Changes to an antibody Fv against a HicB-like antitoxin

The target is a bacterial protein containing a HicB-like antitoxin domain: MFYTIKAMIYQGEESGFVAECVELPVVTQGATLDDVIRNLREALALHLEGEDLQALGFVARPPISVNFEMEPIYA

The starting binder is an antibody Fv: VH: QVQLVQSGAEVKKPGASVKVSCKAFGYDSHDYYVHWVRQAPGQGLEWVGWIFFGYGITNYAQKFQGRVTMTRDTSISTAYMELSRLRSDDTAVYYCARQDSHPPGFEIWGQGTMVTVSS VL: DIQMTQSPSSVSASVGDRVTIACRASESVDDVVNWYQQRPGKAPQLLIYAASNLASGVPSRFSGSGSGTDFTLTINSLQPEDFATYYCQQNMSRYKTFGGGTKLEIK

The predicted pose of the binder on its target:
């Protein structure tokens, strides 16, 4: 039973941010962190429209758990 | 039944590029990853990266960053992997593999494309 | 990158034997570990997903367990078709990684 929908956000290869879900095939991007979070929430809502999350192994209304990876400043 | 069919074997010289195709048959949606995984002769599996087929977003293993480009053409249900500045240790079978919502693993694999880099 | 360490690298066994293959992650990958079977000259095939779930069409003699960093694949009664190479793979982190493989050979 999955309590949360797991996702990760990381810096895009060229610019901006990518959000990637672990258990579900949902990927999006945004120019800013706020953009990519909004886009992730919207993409998940669309992907899950009409889906039975409990049949997919989730609790009924799982929150999104996000791991955010960013590079510190290196020389 | 979804099936992935890859382009044929390639023989290249060091410094050249190779582009491998992976065509999906029996497709149902564009919401899936196409992973590329290579295997040198007698060696294990090595993840190269993925492209998310619907939006073309990519993610490359750090080892291949700067040398690999993954693209797709949704009109013909085909993903591509191009590897540049080839060297002899790039000799491997290159597999494409599909990941979608169930199961979370790579359930559908192409037959593999042998790429031989010889000087 | 998360390192996935398989042991043993090879094992010899007889038909009917029980075999256990281990896989250890260098940091937690929760339960997001898959196992693949690869027969000589063939593409890999998904065997186990999310540590313990059998992929479609996989015989019940296969089982997986573990979470966090330590994972196992068990084959309870080896059949002739099970002699192959097995790979674990984590799909939790940004960069997906495979274990080095375990070759299961007939004794």
């Amino acid at each position: 039973m999955f309590y949360t929908i797991k996702a990760m956000i990381y810096q895009g290869e060229e610019s901006g941010f990518v959000a990637e879900c672990v258990e579900l095939p949902v990927v999006t991007q945004g120019a800013t962190l706020d953009d990519v979070i909004r886009n992730l929430r919207e993409a998940l809502a669309l992907h899950l429209e009409g889906e039975d999350l409990q049949a997919l192994g989730f609790v009924a209304r799982p929150p999104i758990s996000v791991n955010f990876e960013m590079e510190p400043i290196y020389a | 039944q979804v099936q992935l069919v890859q382009s044929g074997a390639e023989v290249k010289k060091p410094g050249a590029s190779v582009k491998v195709s992976c065509k999906a048959f029996g497709y149902d949606s564009h919401d899936y990853y196409v992973h590329w995984v290579r295997q040198a002769p007698g060696q294990g599996l090595e993840w190269v990266g993925w492209i998310f087929f619907g939006y073309g977003i990519t993610n490359y293993a750090q080892k291949f960053q700067g040398r690999v480009t993954m693209t797709r053409d949704t009109s013909i249900s085909t993903a591509y992997m191009e590897l540049s500045r080839l060297r002899s240790d790039d000799t491997a079978v290159y597999y494409c593999a599909r990941q979608d919502s169930h199961p979370p693993g790579f359930e559908i694999w192409g037959q593999g494309t042998m790429v031989t880099v010889s000087s | 990158d998360i390192q996935m360490t398989q042991s043993p690298s090879s094992v010899s066994a007889s038909v009917g034997d029980r075999v256990t293959i281990a896989c250890r992650a260098s940091e937690s990958v929760d339960d997001v570990v898959n196992w693949y079977q690869q027969r000589p000259g063939k593409a890999p095939q998904l065997l186990i997903y999310a540590a313990s779930n059998l992929a479609s069409g996989v015989p019940s003699r296969f089982s997986g367990s573990g979470s966090g960093t330590d994972f196992t694949l068990t084959i309870n009664s080896l059949q002739p078709e099970d002699f192959a190479t097995y790979y674990c793979q984590q799909n939790m982190s940004r960069y997906k990684t495979f274990g080095g493989g375990t070759k299961l050979e007939i004794k």

The site centres on the target's stretch from Glu20 to Gln29, two strand segments and the loop between them. Heavy Tyr33, Trp50, Phe52 and Ile57 gather around target Val27, and light Lys96 forms a salt bridge with target Glu20. Further out, heavy His102 meets target Leu56 and light Arg94 lies against target Tyr10. Numbering runs sequentially along each chain rather than by an antibody scheme. All structures here, and each change's effect on binding, are computed rather than measured.

With heavy Phe53→Pro and His102→Leu, predicted binding comes out about equal to that of the starting design, which remains the running best. Neither residue at heavy 53 has a lasting contact with the target, and leucine at 102 rests on target Leu56 as histidine did, apparently a fair substitute here.

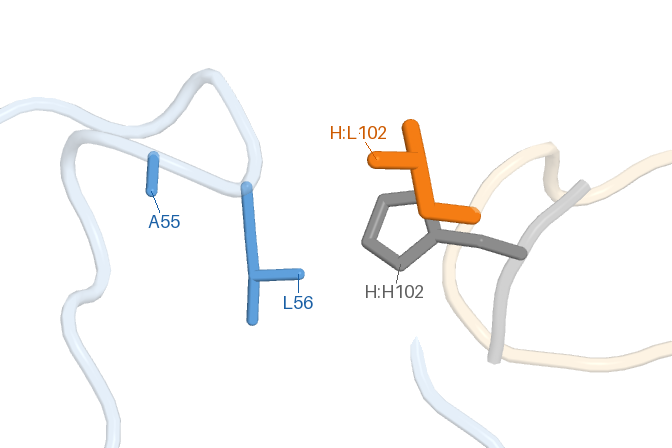
Heavy His102→Leu beside target Ala55 and Leu56, with the old side chain gray, the new one orange and target residues blue. Throughout, dashed lines are the polar contacts of just the one model drawn; some don't hold up in repeat predictions, and the text doesn't count them.

The modelled interface for heavy Tyr33→Phe and His102→Gly with light Met92→Leu is likely on a par with the running best. Lacking the hydroxyl, heavy 33 loses its hydrogen bond to the target's Cys21 backbone, and its packing loosens, as does that of light 92. Meanwhile heavy Gly102 makes a backbone-to-backbone hydrogen bond with target Glu23, and heavy Pro104 settles against target Val22. Gains and losses may cancel, and the changes are not kept.

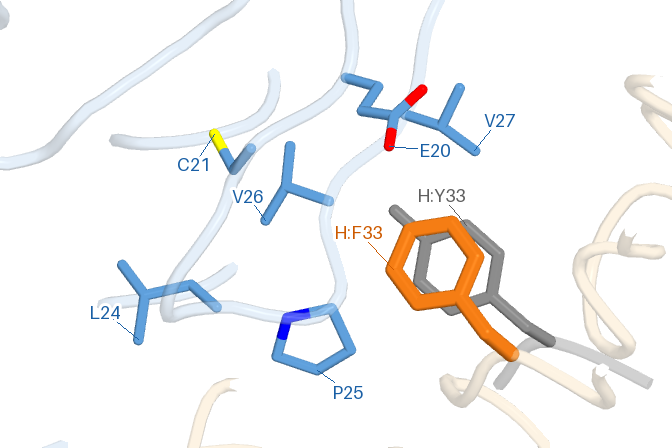
Heavy Tyr33→Phe with target Glu20, Cys21 and Leu24 through Val27.

Heavy Asn59→Phe, placed in the running best, shifts predicted binding unfavorably. The asparagine, in CDR-H2, only brushes target Tyr10 and Glu20. A large nonpolar ring may fit poorly beside that carboxylate, but the mutant cannot be placed reliably on the target, so this is conjecture.

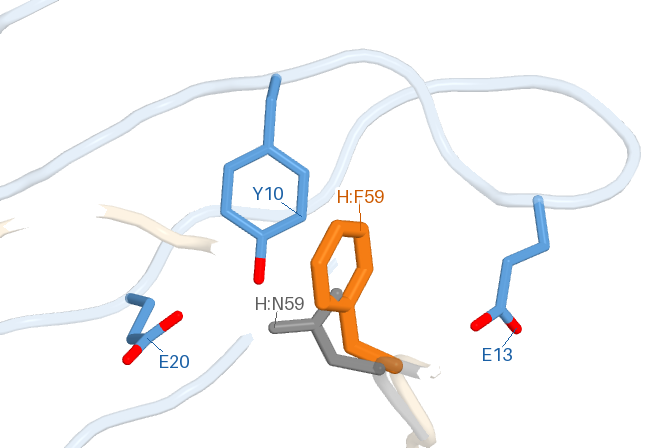
Heavy Asn59→Phe near target Tyr10, Glu13 and Glu20.

With the running best as the baseline, heavy Asn59→Arg plus light Asp31→Thr lowers the expected affinity. Arginine might seem a natural partner for target Glu20, and light Asp31, in CDR-L1, merely grazes target Phe2. The mutant's position is too uncertain to show new contacts, and either change could be responsible.

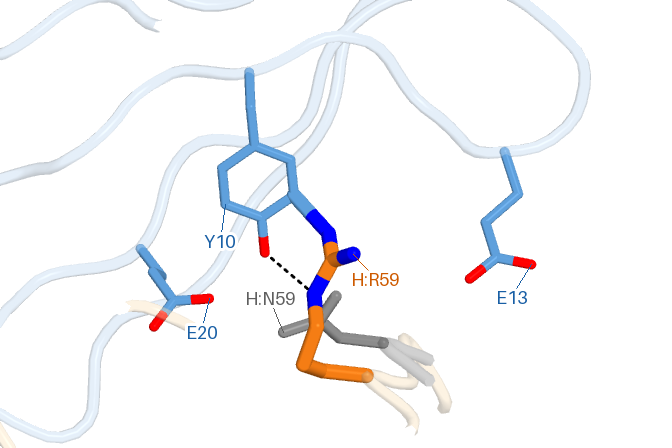
Heavy Asn59→Arg near target Tyr10, Glu13 and Glu20.

Heavy Asp100→Leu is, by prediction, probably a neutral change. This CDR-H3 position skims target Pro25 whether charged or hydrophobic, so its chemistry seems to matter little to the interface. The aspartate stays.

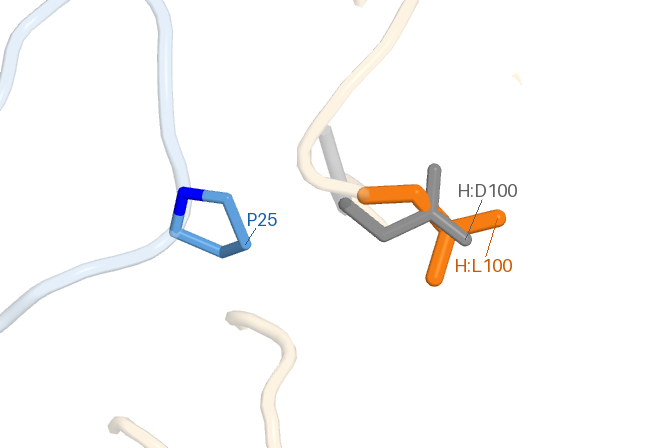
Heavy Asp100→Leu beside target Pro25.

With heavy Val34→Met, computed binding comes out stronger, and this mutant becomes the running best. Neither side chain at this CDR-H1 position steadily contacts the target, but heavy His102 gains a hydrogen bond to the backbone of target Leu56. Position 34 usually faces the domain's core, so methionine may act indirectly by adjusting how the loops sit.

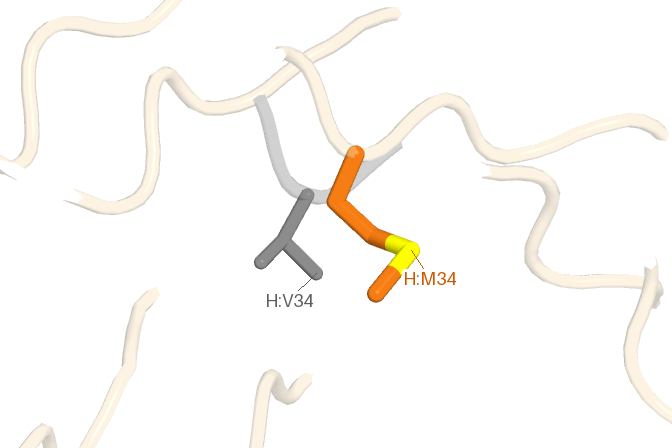
Heavy Val34→Met, with no target residue close enough to be drawn.

The predicted interface for heavy Trp50→His and Pro104→Lys is likely far worse than that of the running best. Tryptophan covers target Glu20 and Val27, while proline, in CDR-H3, lies against target Phe2 and Glu23. No dependable arrangement emerges for the mutant. A smaller ring could sacrifice packing, and lysine could loosen a loop that proline stiffens, but the effects cannot be separated.

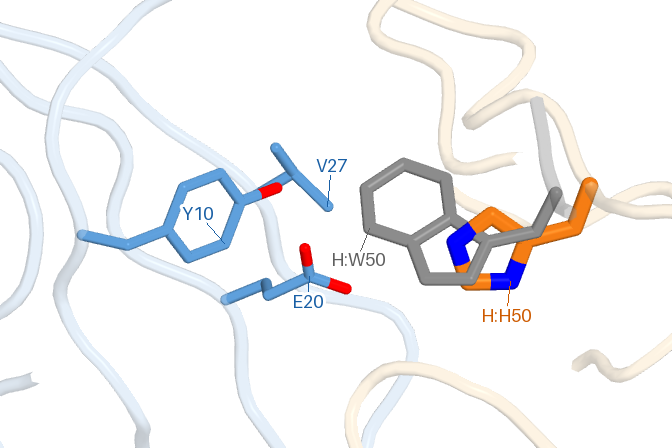
Heavy Trp50→His with target Tyr10, Glu20 and Val27.

Putting heavy Tyr55→Leu and His102→Leu into the running best moves modelled binding downward. Heavy 55 remains at the fringe of target Val27. Leucine at 102 still touches target Leu56 but cannot make histidine's hydrogen bond, and added packing by heavy Ile57 on target Val18 and heavy Tyr60 on target Glu13 apparently fails to compensate. That bond was absent when His102→Leu was tolerated earlier, which could explain the difference, though the change at 55 may also contribute.

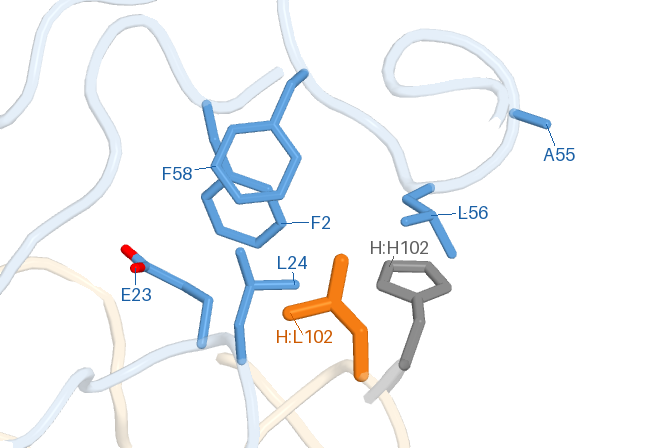
Heavy His102→Leu among target residues including Glu23, Ala55, Leu56 and Phe58.

Relative to the running best, heavy Tyr32→Val with light Val32→Tyr and Arg94→Met sharply lowers predicted affinity. Beforehand, heavy Tyr32 just reaches target Pro25, light Val32 fits against target Lys6 and Val22, and light Arg94 leans on target Tyr10. Tyrosine might crowd the space valine occupied, but without a trustworthy mutant complex no single change can be blamed.

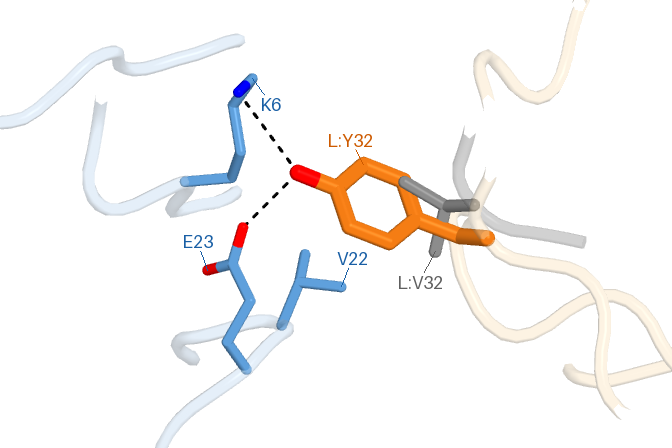
Light Val32→Tyr with target Lys6, Val22 and Glu23.

Light Asn91→Gln with Met92→Leu probably makes a far better binder, as computed, and both changes join the running best. The local contacts in CDR-L3 do not explain it: position 91 still only grazes target Val22, and 92 trades packing on target Lys6 for glancing contact with Lys6, Met8 and Val22. Elsewhere, heavy Ser101 gains a hydrogen bond to target His47 and light Tyr49 meets target Phe2, suggesting that the pair helps the whole Fv seat differently.

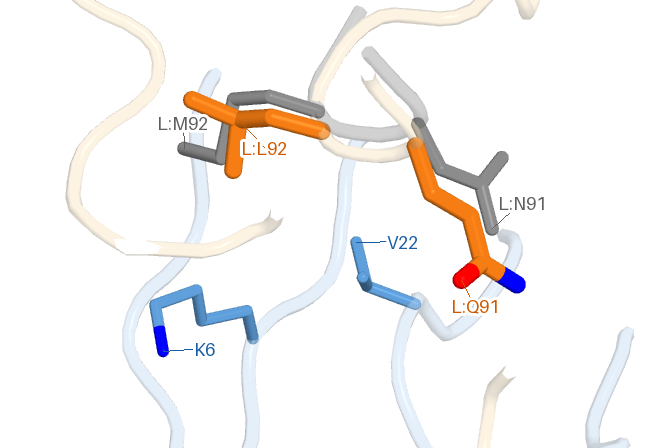
Light Asn91→Gln and Met92→Leu beside target Lys6 and Val22.

With heavy Trp50→Met, Phe52→Leu and Tyr55→Asn, predicted binding comes out stronger, giving a new running best. In CDR-H2, Met50 keeps target Glu20 but releases Val27, Leu52 adds target Val26 to Pro25 and Val27, and Asn55 replaces a faint touch with a hydrogen bond to the Val27 backbone. Heavy Tyr33 also gains packing on target Leu24 and Val26 and a bond to the Leu24 backbone. Together, the smaller side chains may let the target loop nestle closer.

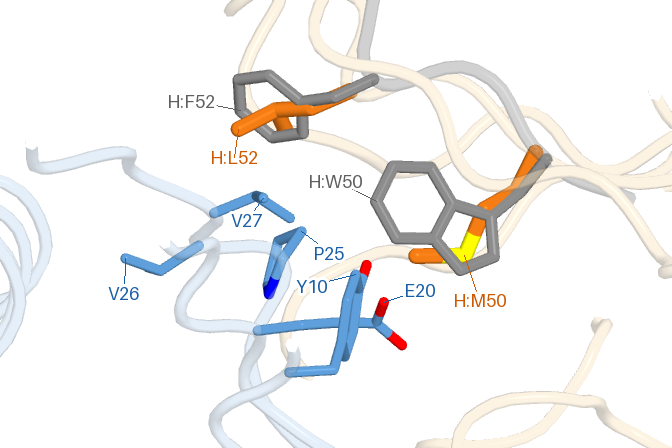
Heavy Phe52→Leu and Trp50→Met with target Tyr10, Glu20 and Pro25 through Val27.

For heavy Leu52→Phe, Asn55→Tyr and Gln99→Lys, the computed interface is likely worse than that of the running best. The restored aromatics give up the packing on target Val26 and the bond to Val27, and heavy Tyr33 stops packing against target Leu24. Lysine at 99 retains glutamine's bond to the target's Val22 backbone and adds contact with Glu23, while light Val32 picks up target Val22. The losses plausibly dominate, although a cost from lysine cannot be excluded.

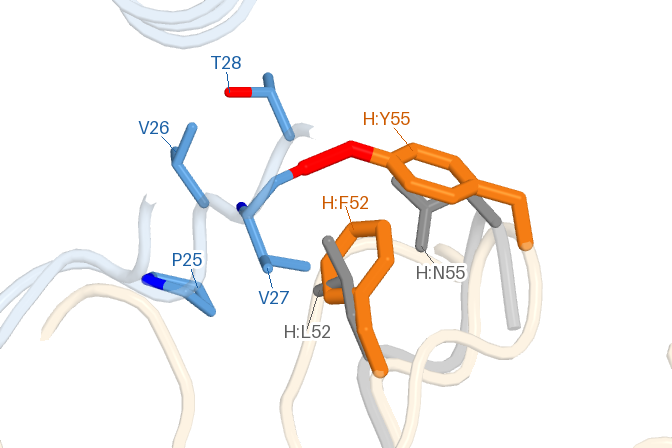
Heavy Leu52→Phe and Asn55→Tyr along target Pro25 through Thr28.

Heavy Tyr33→Arg, introduced into the running best, causes a large unfavorable shift in expected binding. Tyrosine lies across target Leu24 through Val27 and hydrogen-bonds to the backbone at Cys21, Leu24 and Val26. Arginine offers a salt bridge to target Glu20 and backbone bonds at Cys21, Val22 and Leu24, but the ring's packing disappears and heavy Met50 leaves target Glu20. Polar contacts seem a poor exchange for covering this hydrophobic loop.

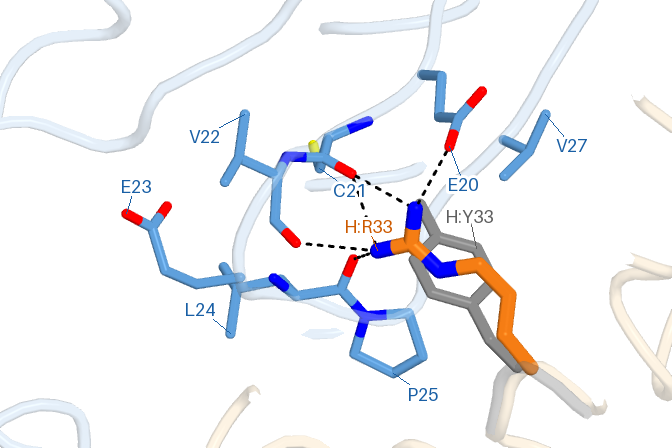
Heavy Tyr33→Arg with target Glu20 through Pro25 and Val27.

Against the running best, light Arg94→Met greatly lowers modelled affinity. Both side chains rest on target Tyr10, so that contact does not explain the drop. Farther away, heavy Ser101 loses its packing on target Leu56, and heavy His102 its bond to that residue's backbone. Arginine's charge or reach may help orient the Fv on this acidic target.

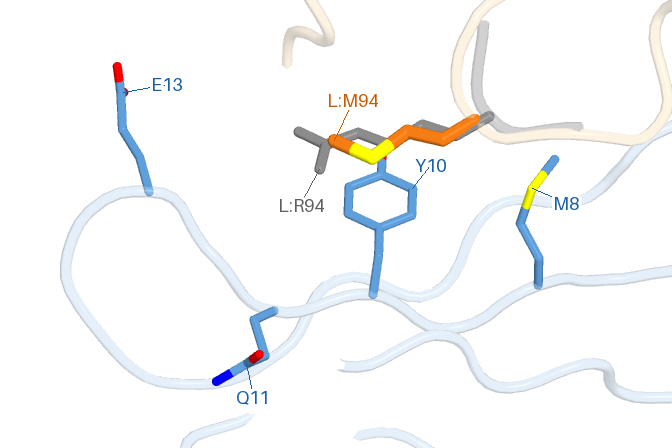
Light Arg94→Met near target Met8, Tyr10, Gln11 and Glu13.

Heavy Tyr33→Pro is predicted to give what is probably a far worse binder than the running best. Proline retains only the contact with target Pro25 and makes none of tyrosine's hydrogen bonds. Heavy Leu52 loses target Pro25 and Val26, and heavy Met50 moves from target Glu20 to Val27. New packing by heavy Tyr32 and Ile57 seems too little to replace the aromatic ring.

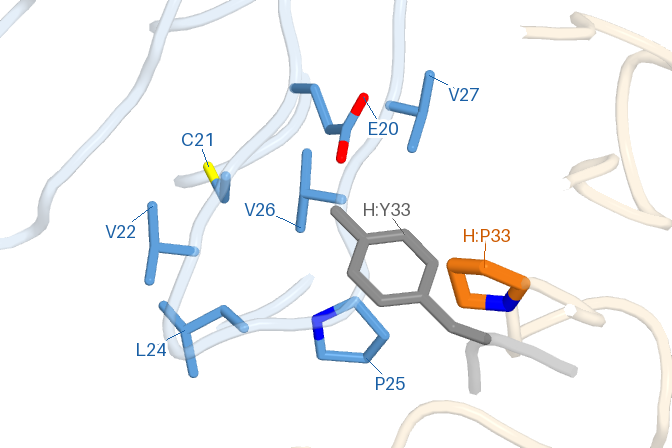
Heavy Tyr33→Pro with target Glu20 through Val22 and Leu24 through Val27.

The overall best carries heavy Val34→Met, Trp50→Met, Phe52→Leu and Tyr55→Asn with light Asn91→Gln and Met92→Leu, and is predicted to bind far better than the start: VH: QVQLVQSGAEVKKPGASVKVSCKAFGYDSHDYYMHWVRQAPGQGLEWVGMILFGNGITNYAQKFQGRVTMTRDTSISTAYMELSRLRSDDTAVYYCARQDSHPPGFEIWGQGTMVTVSS VL: DIQMTQSPSSVSASVGDRVTIACRASESVDDVVNWYQQRPGKAPQLLIYAASNLASGVPSRFSGSGSGTDFTLTINSLQPEDFATYYCQQQLSRYKTFGGGTKLEIK

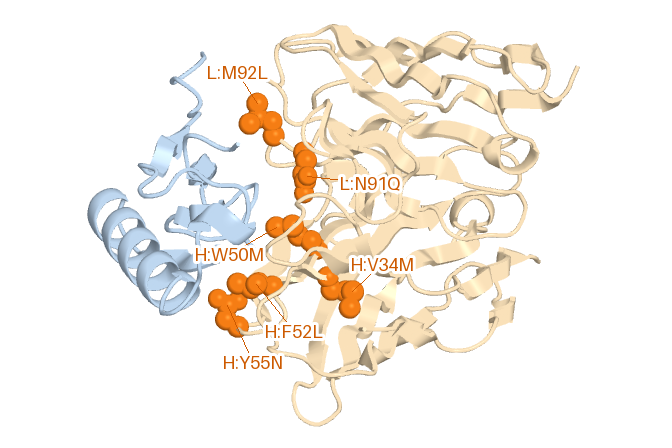
The whole final complex, with the target pale blue, the binder pale orange and side chains that differ from the start as orange spheres.

The predictions favor a binder that covers the target's hydrophobic Leu24 to Val27 stretch while hydrogen-bonding to its backbone. Heavy 33 appears to need an aromatic ring: tyrosine does both jobs, and phenylalanine was tolerated in an early combination. Beside it, heavy Met50, Leu52 and Asn55 are favored as a set over bulkier aromatics. Heavy Met34 and the light Gln91 and Leu92 pair seem to help indirectly.

Around that centre, the favored design keeps light Arg94 on target Tyr10, light Lys96 paired with target Glu20, and polar heavy Ser101 and His102 bonded to target His47 and the Leu56 backbone. The predictions argue against arginine or proline at heavy 33, methionine at light 94 and phenylalanine at heavy 59. Arginine at heavy 59, histidine at heavy 50, lysine at heavy 104 and tyrosine at light 32 are also suspect, though each was tested only alongside other changes.